The target is a DUF1330 domain-containing protein from Pseudomonadota.

Target sequence: MAAYVIGALTVHHTDWQQEYGAKMPALIQKHGGKLLARAPAGQLEGEALLHGLTVMIEFPTQAQAQAWHADPEHLPLRKLRQGGSHMDMMLVDGL

Starting nanobody, numbered sequentially: EVQLLESGGGEVQPGGSLRLSCAASGFTIRYNEMSWYRQAPGKQREWVSTIDGRDRTFYAESVKGRFTISRDNAKNTLYLQMSSLRAEDTAVYYCAKADYNASNPYLDSMSWGQGTLVTVKP

A model of the two together, with the target as the first chain:
């Protein structure tokens, strides 16, 4: 079953993005993931739950999503991202 | 067009307080991440504070506990309340809006105001 990483990203500054963008796509692909969306969320109904950029990454399995998040190669990239942004991130099982 | 106009800078004694304002037009600040930056003489521009669309606030370690970011959505205006000012806070302060790049998700940009000078006297 597919699994989805869904995040809300608030960018503080952009200095980290060149290096992150050069390296993170390969790390996502290493674990079979695919970036599906990175855009502001449009509100259709109710109160907005996500602000900033909504990020969606699809993985073939929950185990692969967890392996991506736990990968030691992710740590320097996570620190780089956290130095210039705030991310709330969750993992959701697909049907 | 996005426009950001800072005001409220001036000279202040050490330990003093100032409130900076940033009047925004061309967009609604309520739905956008808004930030303050500063640039001291001879230094690179540095991030100071951000407020997001959920009114969560984030601060650089050097200003945490002394500065408070806020906004008035009805006036479309961003604020930075500065207190316990120090000589190292002397800088031109900039209001900034993140501009997210739909074509390249890793190369966002920023819209900047003109800046307002804060001088903390020795």
């Amino acid at each position: 079953m597919a699994a989805y990483v869904i995040g809300a990203l608030t960018v503080h500054h952009t200095d980290w993005q060149q290096e992150y963008g050069a390296k993170m796509p390969a790390l996502i692909q290493k674990h079979g993931g695919k970036l599906l969306a990175r855009a502001p969320a449009g509100q259709l109904e109710g109160e907005a739950l996500l602000h900033g950029l909504t990020v969606m990454i699809e993985f073939p399995t929950q185990a692969q999503a967890q392996a991506w998040h736990a990968d030691p190669e992710h740590l320097p990239l996570r620190k780089l991202r956290q130095g210039g942004s705030h991310m709330d991130m969750m993992l959701v099982d697909g049907l | 067009e996005v426009q950001l106009l800072e005001s409220g800078g001036g000279e202040v004694q050490p330990g003093g307080s100032l409130r900076l304002s940033c009047a925004a037009s061309g967009f609604t600040i309520r739905y956008n991440e808004m930030s303050w930056y500063r640039q001291a003489p001879g230094k690179q521009r540095e991030w100071v504070s951000t407020i997001d669309g959920r009114d969560r606030t984030f601060y650089a370690e050097s200003v945490k506990g002394r500065f408070t970011i806020s906004r008035d959505n009805a006036k479309n205006t961003l604020y930075l309340q500065m207190s316990s000012l120090r000589a190292e806070d002397t800088a031109v302060y900039y209001c900034a809006k993140a501009d997210y790049n739909a074509s390249n998700p890793y190369l966002d940009s920023m819209s900047w105001g003109q800046g307002t000078l804060v001088t903390v006297k020795p």

All structures here are computed, and every effect on binding is a prediction rather than a measurement.

Problem 1. The binder's T50 touches target H12, while its D108 hydrogen-bonds to target Q17 and forms a salt bridge with R38. What does T50N+D108N do?

Solution. It is predicted to impair binding and is dropped. No reliable binding arrangement emerges. Losing the charge opposite R38 may matter, but neither mutation is tested alone.

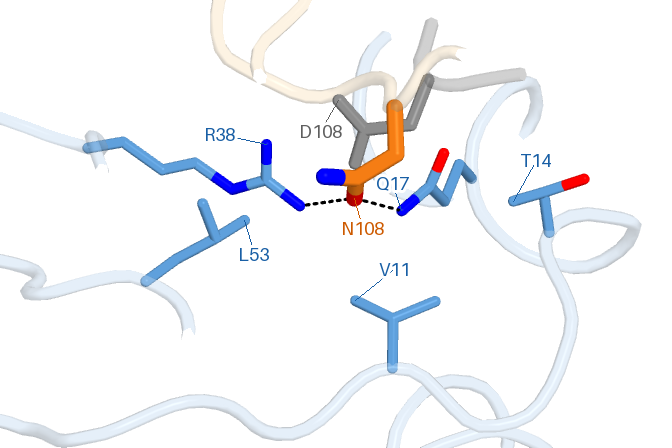
D108N near target Q17 and R38, with the old side chain gray, the new one orange and target residues blue. Each close-up shows one of several predicted models, with close polar atoms joined by dashes; only those that persist from model to model count as bonds in the text.

Problem 2. G53 in the binder's CDR2 loop grazes target H51. How does G53K fare?

Solution. Predicted binding is essentially unchanged, so the starting design stays. Lysine rests against H51, but binder D52 leaves target T10, possibly an even trade.

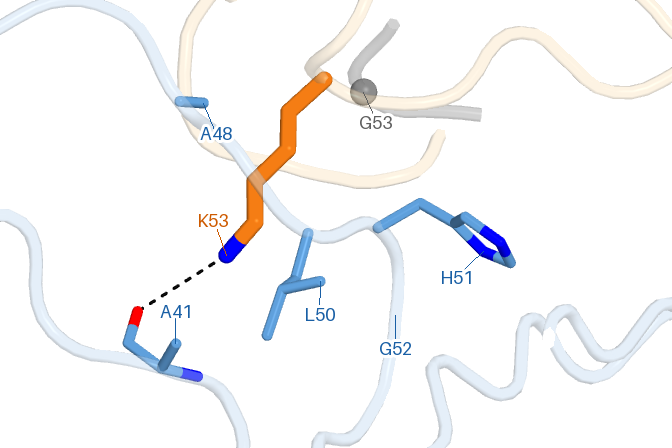
G53K beside target H51 and G52.

Problem 3. Binder G53 and R54 adjoin target H51, and Y106 in CDR3 covers target Y20, G21 and P25. What follows from G53S+R54I+Y106Q?

Solution. This variant is predicted to impair binding and is discarded. Its contacts cannot be modelled reliably; removing the aromatic ring from the target's helix is one possible cause.

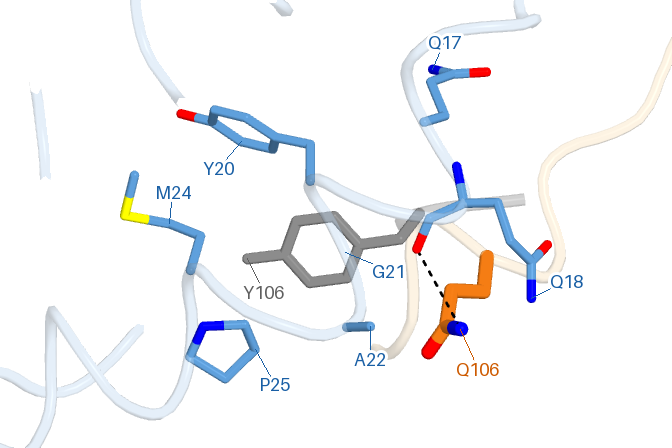
Y106Q near target Y20, G21 and P25.

Problem 4. Binder Y106 lies on that helix, and D108 engages target Q17 and R38. What about Y106I+D108Y?

Solution. The pair is predicted to impair binding, leaving the starting design in place. No dependable complex is found, so the lost ring and lost charge are only suspects.

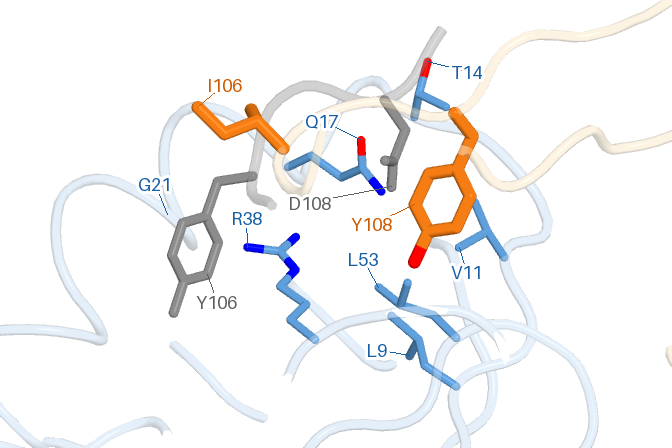
Y106I+D108Y near target Q17, G21 and R38.

Problem 5. Binder R54 touches target H51, F58 meets target H12 and H86, and Y106 covers the helix. What does R54G+F58Y+Y106F do?

Solution. Predicted binding holds steady, and the variant is not kept. The G54 backbone hydrogen-bonds to H51, Y58 retains its partners, and F106 adds target L35. The aromatic swaps probably preserve the fit.

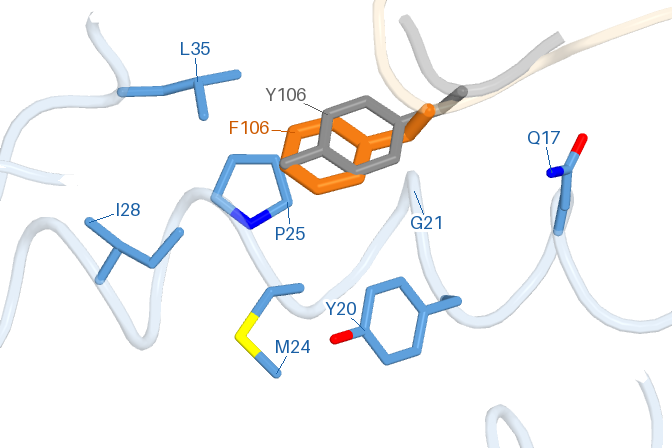
Y106F among target Y20, P25 and L35.

Problem 6. E33 in the binder's CDR1 touches target T10 and hydrogen-bonds to the G52 backbone; binder Y100 contacts target V11 and L53. How does E33I+Y100P compare?

Solution. Binding is predicted to stay similar, and neither mutation is retained. I33 lies against T10 and G52, and P100 against target P40 and L53. Nonpolar contact may offset the lost hydrogen bond.

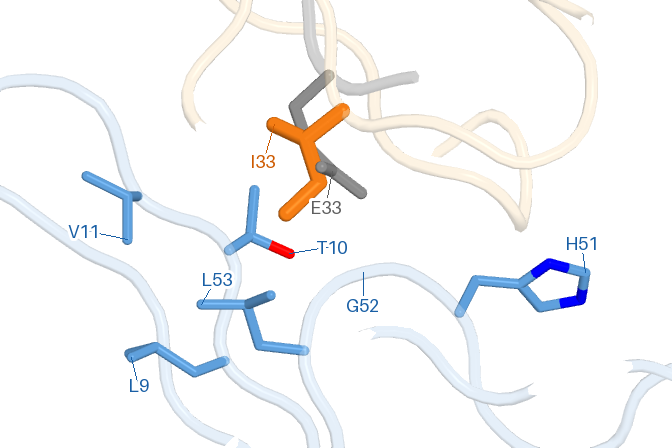
E33I beside target T10 and G52.

Problem 7. A98 in the binder's CDR3 makes no lasting target contact. What is the effect of A98L?

Solution. It is predicted to improve binding greatly and becomes the best design so far. Leucine reaches target V11, while binder Y100 shifts from V11 to target A39 and P40. The longer hydrophobic side chain probably fills space that alanine leaves empty.

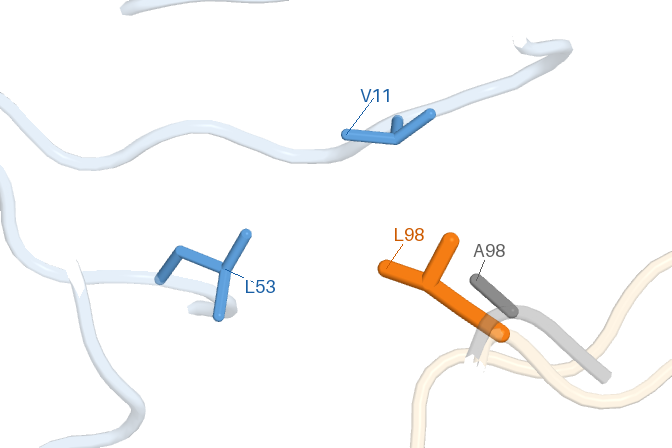
A98L beside target V11 and L53.

Problem 8. Binder R54 now touches target A48, L50 and H51, while Y106 covers target Y20, G21 and P25. What does R54Y+Y106W bring?

Solution. Predicted to improve binding, the pair is carried forward. Y54 contacts A48 and H51. W106 keeps the old partners and adds target M24, I28 and L35, suggesting that its larger ring covers this hydrophobic patch more fully.

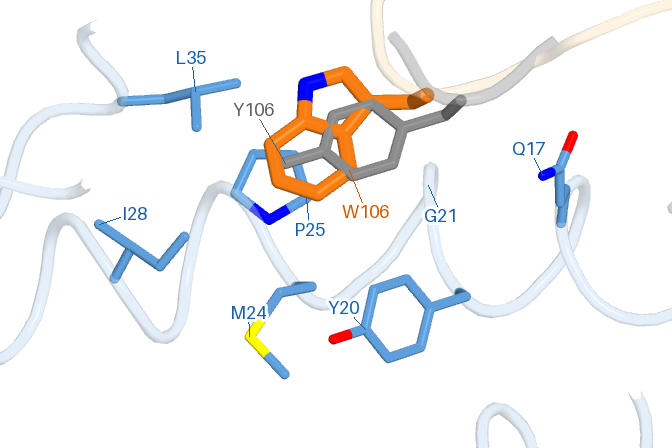
Y106W among target Y20, M24, I28 and L35.

Problem 9. S103 in the binder's CDR3 has no consistent partner on the target. Does S103V matter?

Solution. Little changes in predicted binding, and serine stays. Valine finds no partner either, presumably because the target is out of reach.

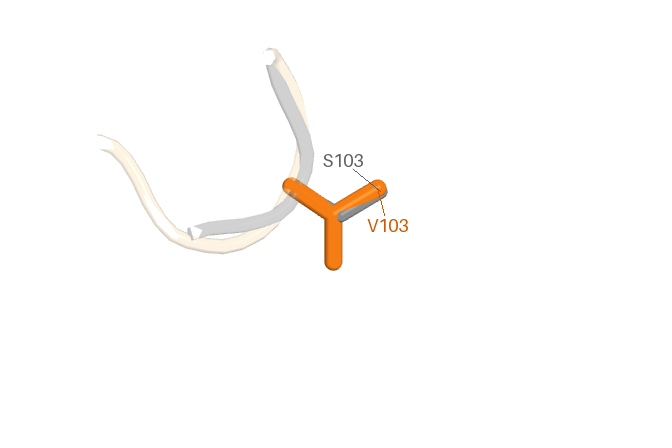
S103V, with no target residue close enough to draw.

Problem 10. Binder D52 hydrogen-bonds to target T10, L98 touches target V11, and P105 rests on target L35 and R38. What about D52L+L98Y+P105L?

Solution. The variant is predicted to impair binding severely and is rejected. Y98 reaches target V11 and T14, but L52 loses T10, and L105 keeps only a backbone hydrogen bond to R38. Lost contacts, a bulkier residue 98 or a looser loop could each contribute.

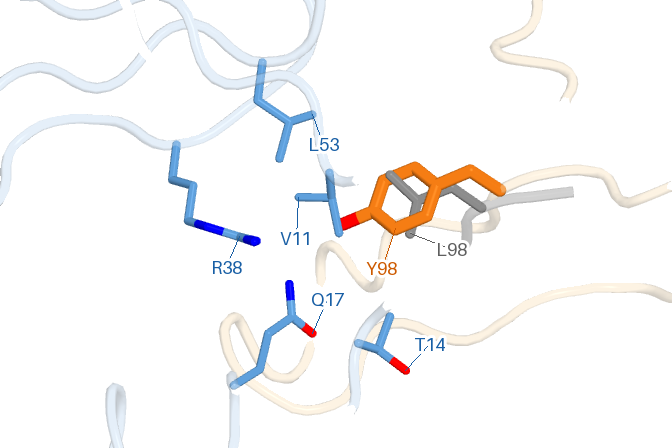
L98Y near target V11 and T14.

Problem 11. Binder W106 spans target Y20, G21, M24, P25, I28 and L35. How does W106F fare?

Solution. Phenylalanine is predicted to impair binding, so tryptophan remains. The smaller ring misses M24 and I28. This isolated mutation supports the idea that covering the whole patch matters.

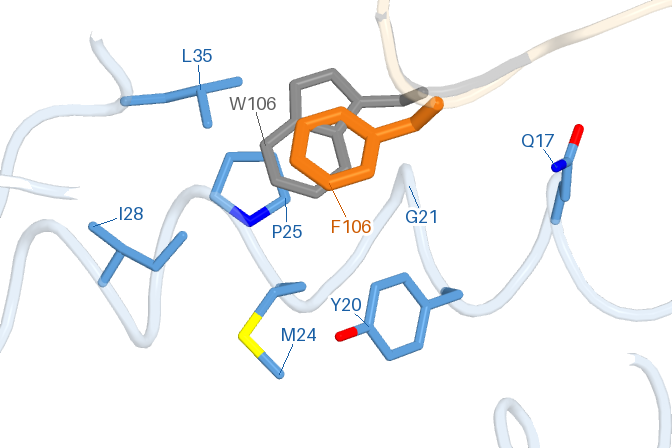
W106F among target Y20, M24, I28 and L35.

Problem 12. Binder E33 touches target T10 and hydrogen-bonds to the V11 backbone. Binder G53 has no regular partner, and Y54 meets target A48 and H51. What does E33I+G53S+Y54G do?

Solution. Together they are predicted to improve binding, giving the best design so far. I33 lies against target T10 and G52, S53 hydrogen-bonds to the G52 backbone, and G54 only brushes H51. The serine bond may help, but no mutation can be credited alone.

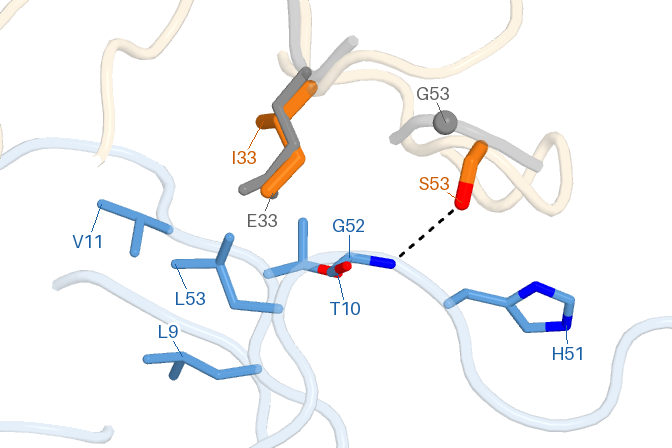
E33I+G53S near target T10, H51 and G52.

Problem 13. Binder G54 skims target H51, and F58 lies across target T10, H12 and H86. What follows from G54S+F58N?

Solution. The pair is predicted to impair binding and is dropped. S54 hydrogen-bonds to H51 and N58 to H12, but N58 misses T10 and H86. The new polar bonds apparently cannot replace the ring's broad contact.

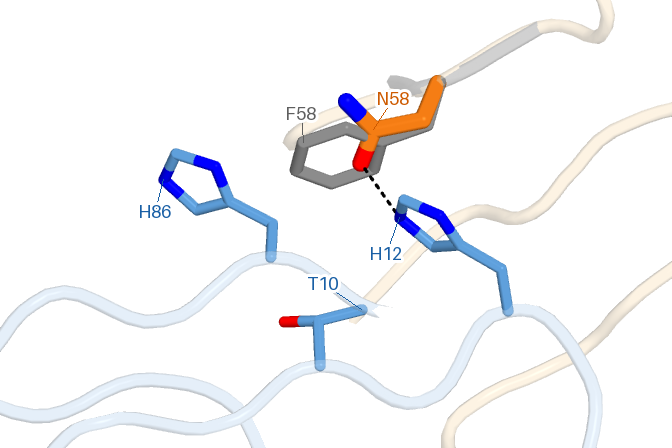
F58N beside target T10, H12 and H86.

Problem 14. Binder D52 and S53 hydrogen-bond to target T10 and G52 respectively, while W106 covers the hydrophobic patch. How does D52Q+S53N+W106F compare?

Solution. It is predicted to impair binding and is set aside. N53 keeps the backbone bond, but Q52 hardly reaches T10, and F106 loses target M24, I28 and L35. Given its effect alone, W106F may be explanation enough.

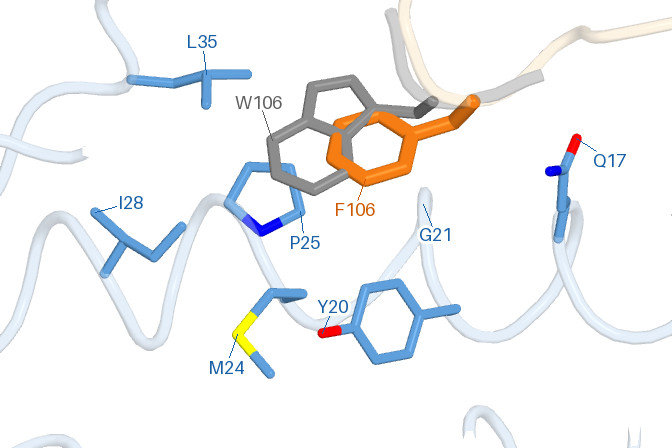
W106F near target M24, P25, I28 and L35.

Problem 15. Binder G54 grazes target H51, and D108 engages target Q17 and R38. What does G54Q+D108S do?

Solution. These mutations are predicted to impair binding sharply, and neither is kept. Q54 hydrogen-bonds to the backbone of target L49. S108 still bonds to Q17 but lacks the salt bridge to R38, the likeliest cost.

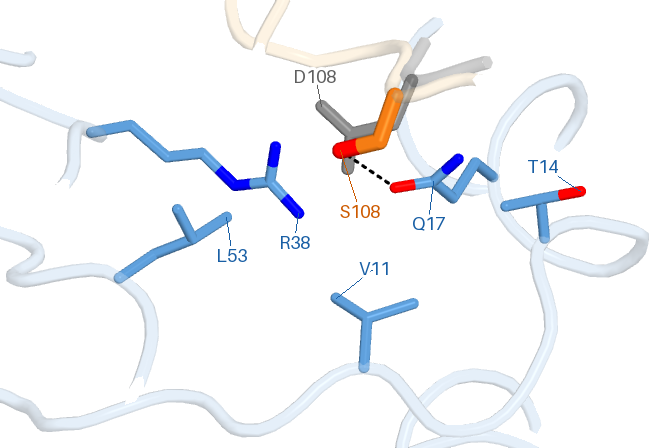
D108S beside target Q17 and R38.

Problem 16. Binder G54 sits at the edge of target H51, and L98 contacts target V11. What about G54T+L98T?

Solution. The variant is predicted to impair binding greatly and is discarded. T54 hydrogen-bonds to H51, and T98 still touches V11. Shorter and more polar, threonine probably fills leucine's space poorly, though its effect is not isolated.

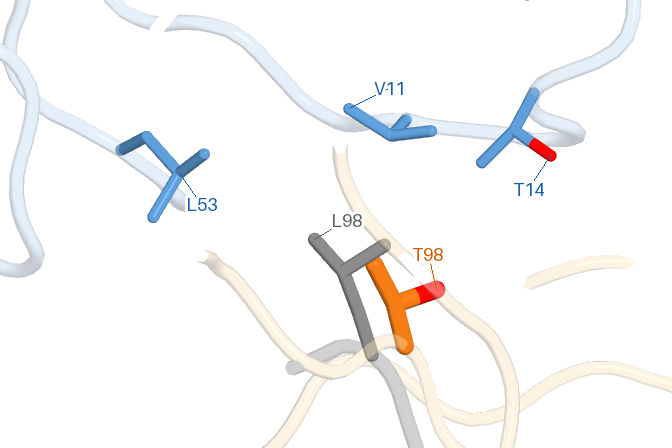
L98T near target V11, T14 and L53.

Problem 17. Binder I33 touches target T10 and G52, and T50 touches target H12. How does I33L+T50I fare?

Solution. It is predicted to impair binding heavily, so both are rejected. Each position keeps its partners, and I50 adds T10. The contacts do not explain this result.

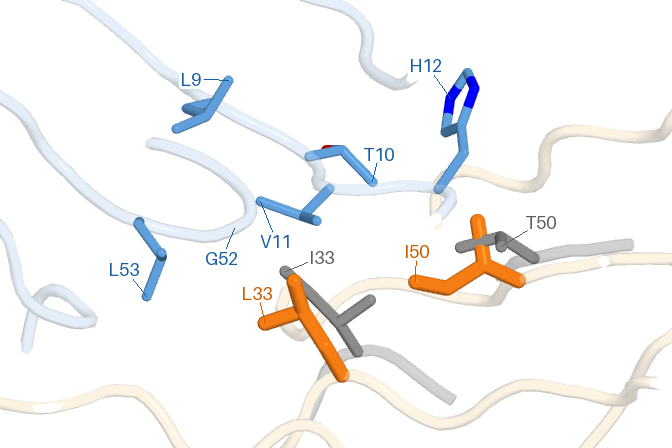
I33L+T50I near target T10, H12 and G52.

Problem 18. Binder F58 rests against target T10, H12 and H86. What is the effect of F58Y?

Solution. Predicted binding is about the same, and phenylalanine stays. Tyrosine meets the same residues, suggesting that the ring does the work and the hydroxyl adds little.

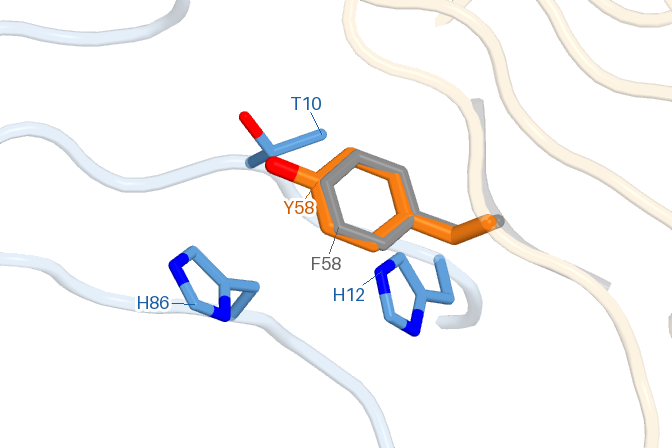
F58Y beside target T10, H12 and H86.

Problem 19. Binder Y100 contacts target A39, P40 and L53. What does Y100L do?

Solution. It leaves predicted binding much as before and is not adopted. Leucine keeps only L53, while binder I33 gains target L53 and binder L107 gains target Q17. Either these compensate or the lost contacts matter little.

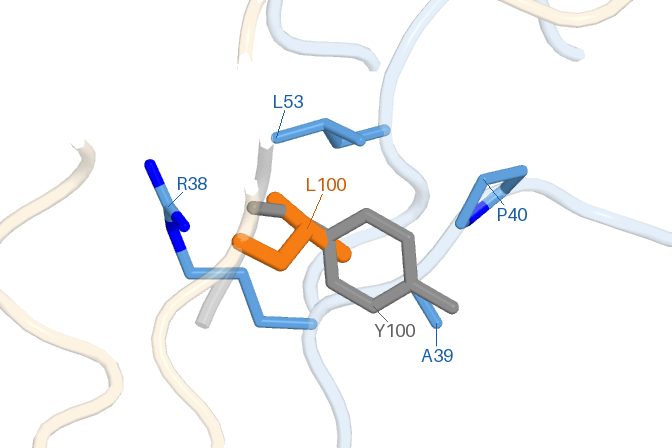
Y100L near target A39, P40 and L53.

The best design overall comes from Problem 12. It carries E33I+G53S+R54G+A98L+Y106W, which together are predicted to improve binding greatly over the start.

Final sequence: EVQLLESGGGEVQPGGSLRLSCAASGFTIRYNIMSWYRQAPGKQREWVSTIDSGDRTFYAESVKGRFTISRDNAKNTLYLQMSSLRAEDTAVYYCAKLDYNASNPWLDSMSWGQGTLVTVKP

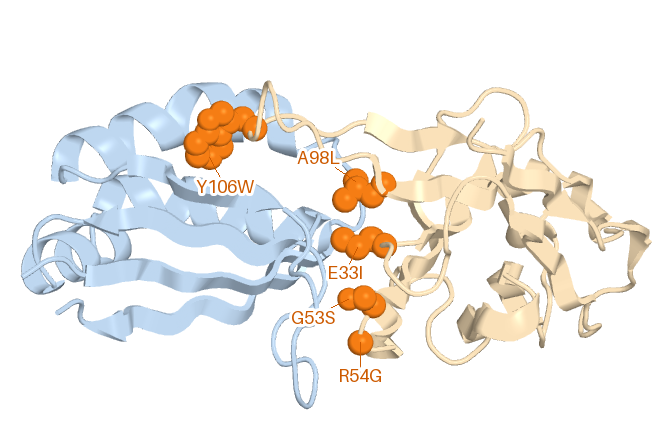
The final complex, with the target pale blue, the binder pale orange and side chains that differ from the start as orange spheres.

Against this target, the predictions favor a CDR3 with leucine at 98 against target V11, tryptophan at 106 across the patch around target M24 and I28, and aspartate at 108 facing target Q17 and R38. Every variant replacing D108 fares worse, though always alongside another mutation.

With less certainty, they favor an aromatic ring at binder position 58, isoleucine at 33, and small hydrogen-bonding residues at 52 and 53 for target T10 and G52. Binder T50 and P105 are best retained, and framework Y37 and W47 contact target H12 and H13 but remain untested. Binder positions 54, 100 and 103 appear more tolerant. The predictions argue against shrinking residues 98 or 106, neutralizing 108, or trading broad nonpolar contact for extra hydrogen bonds.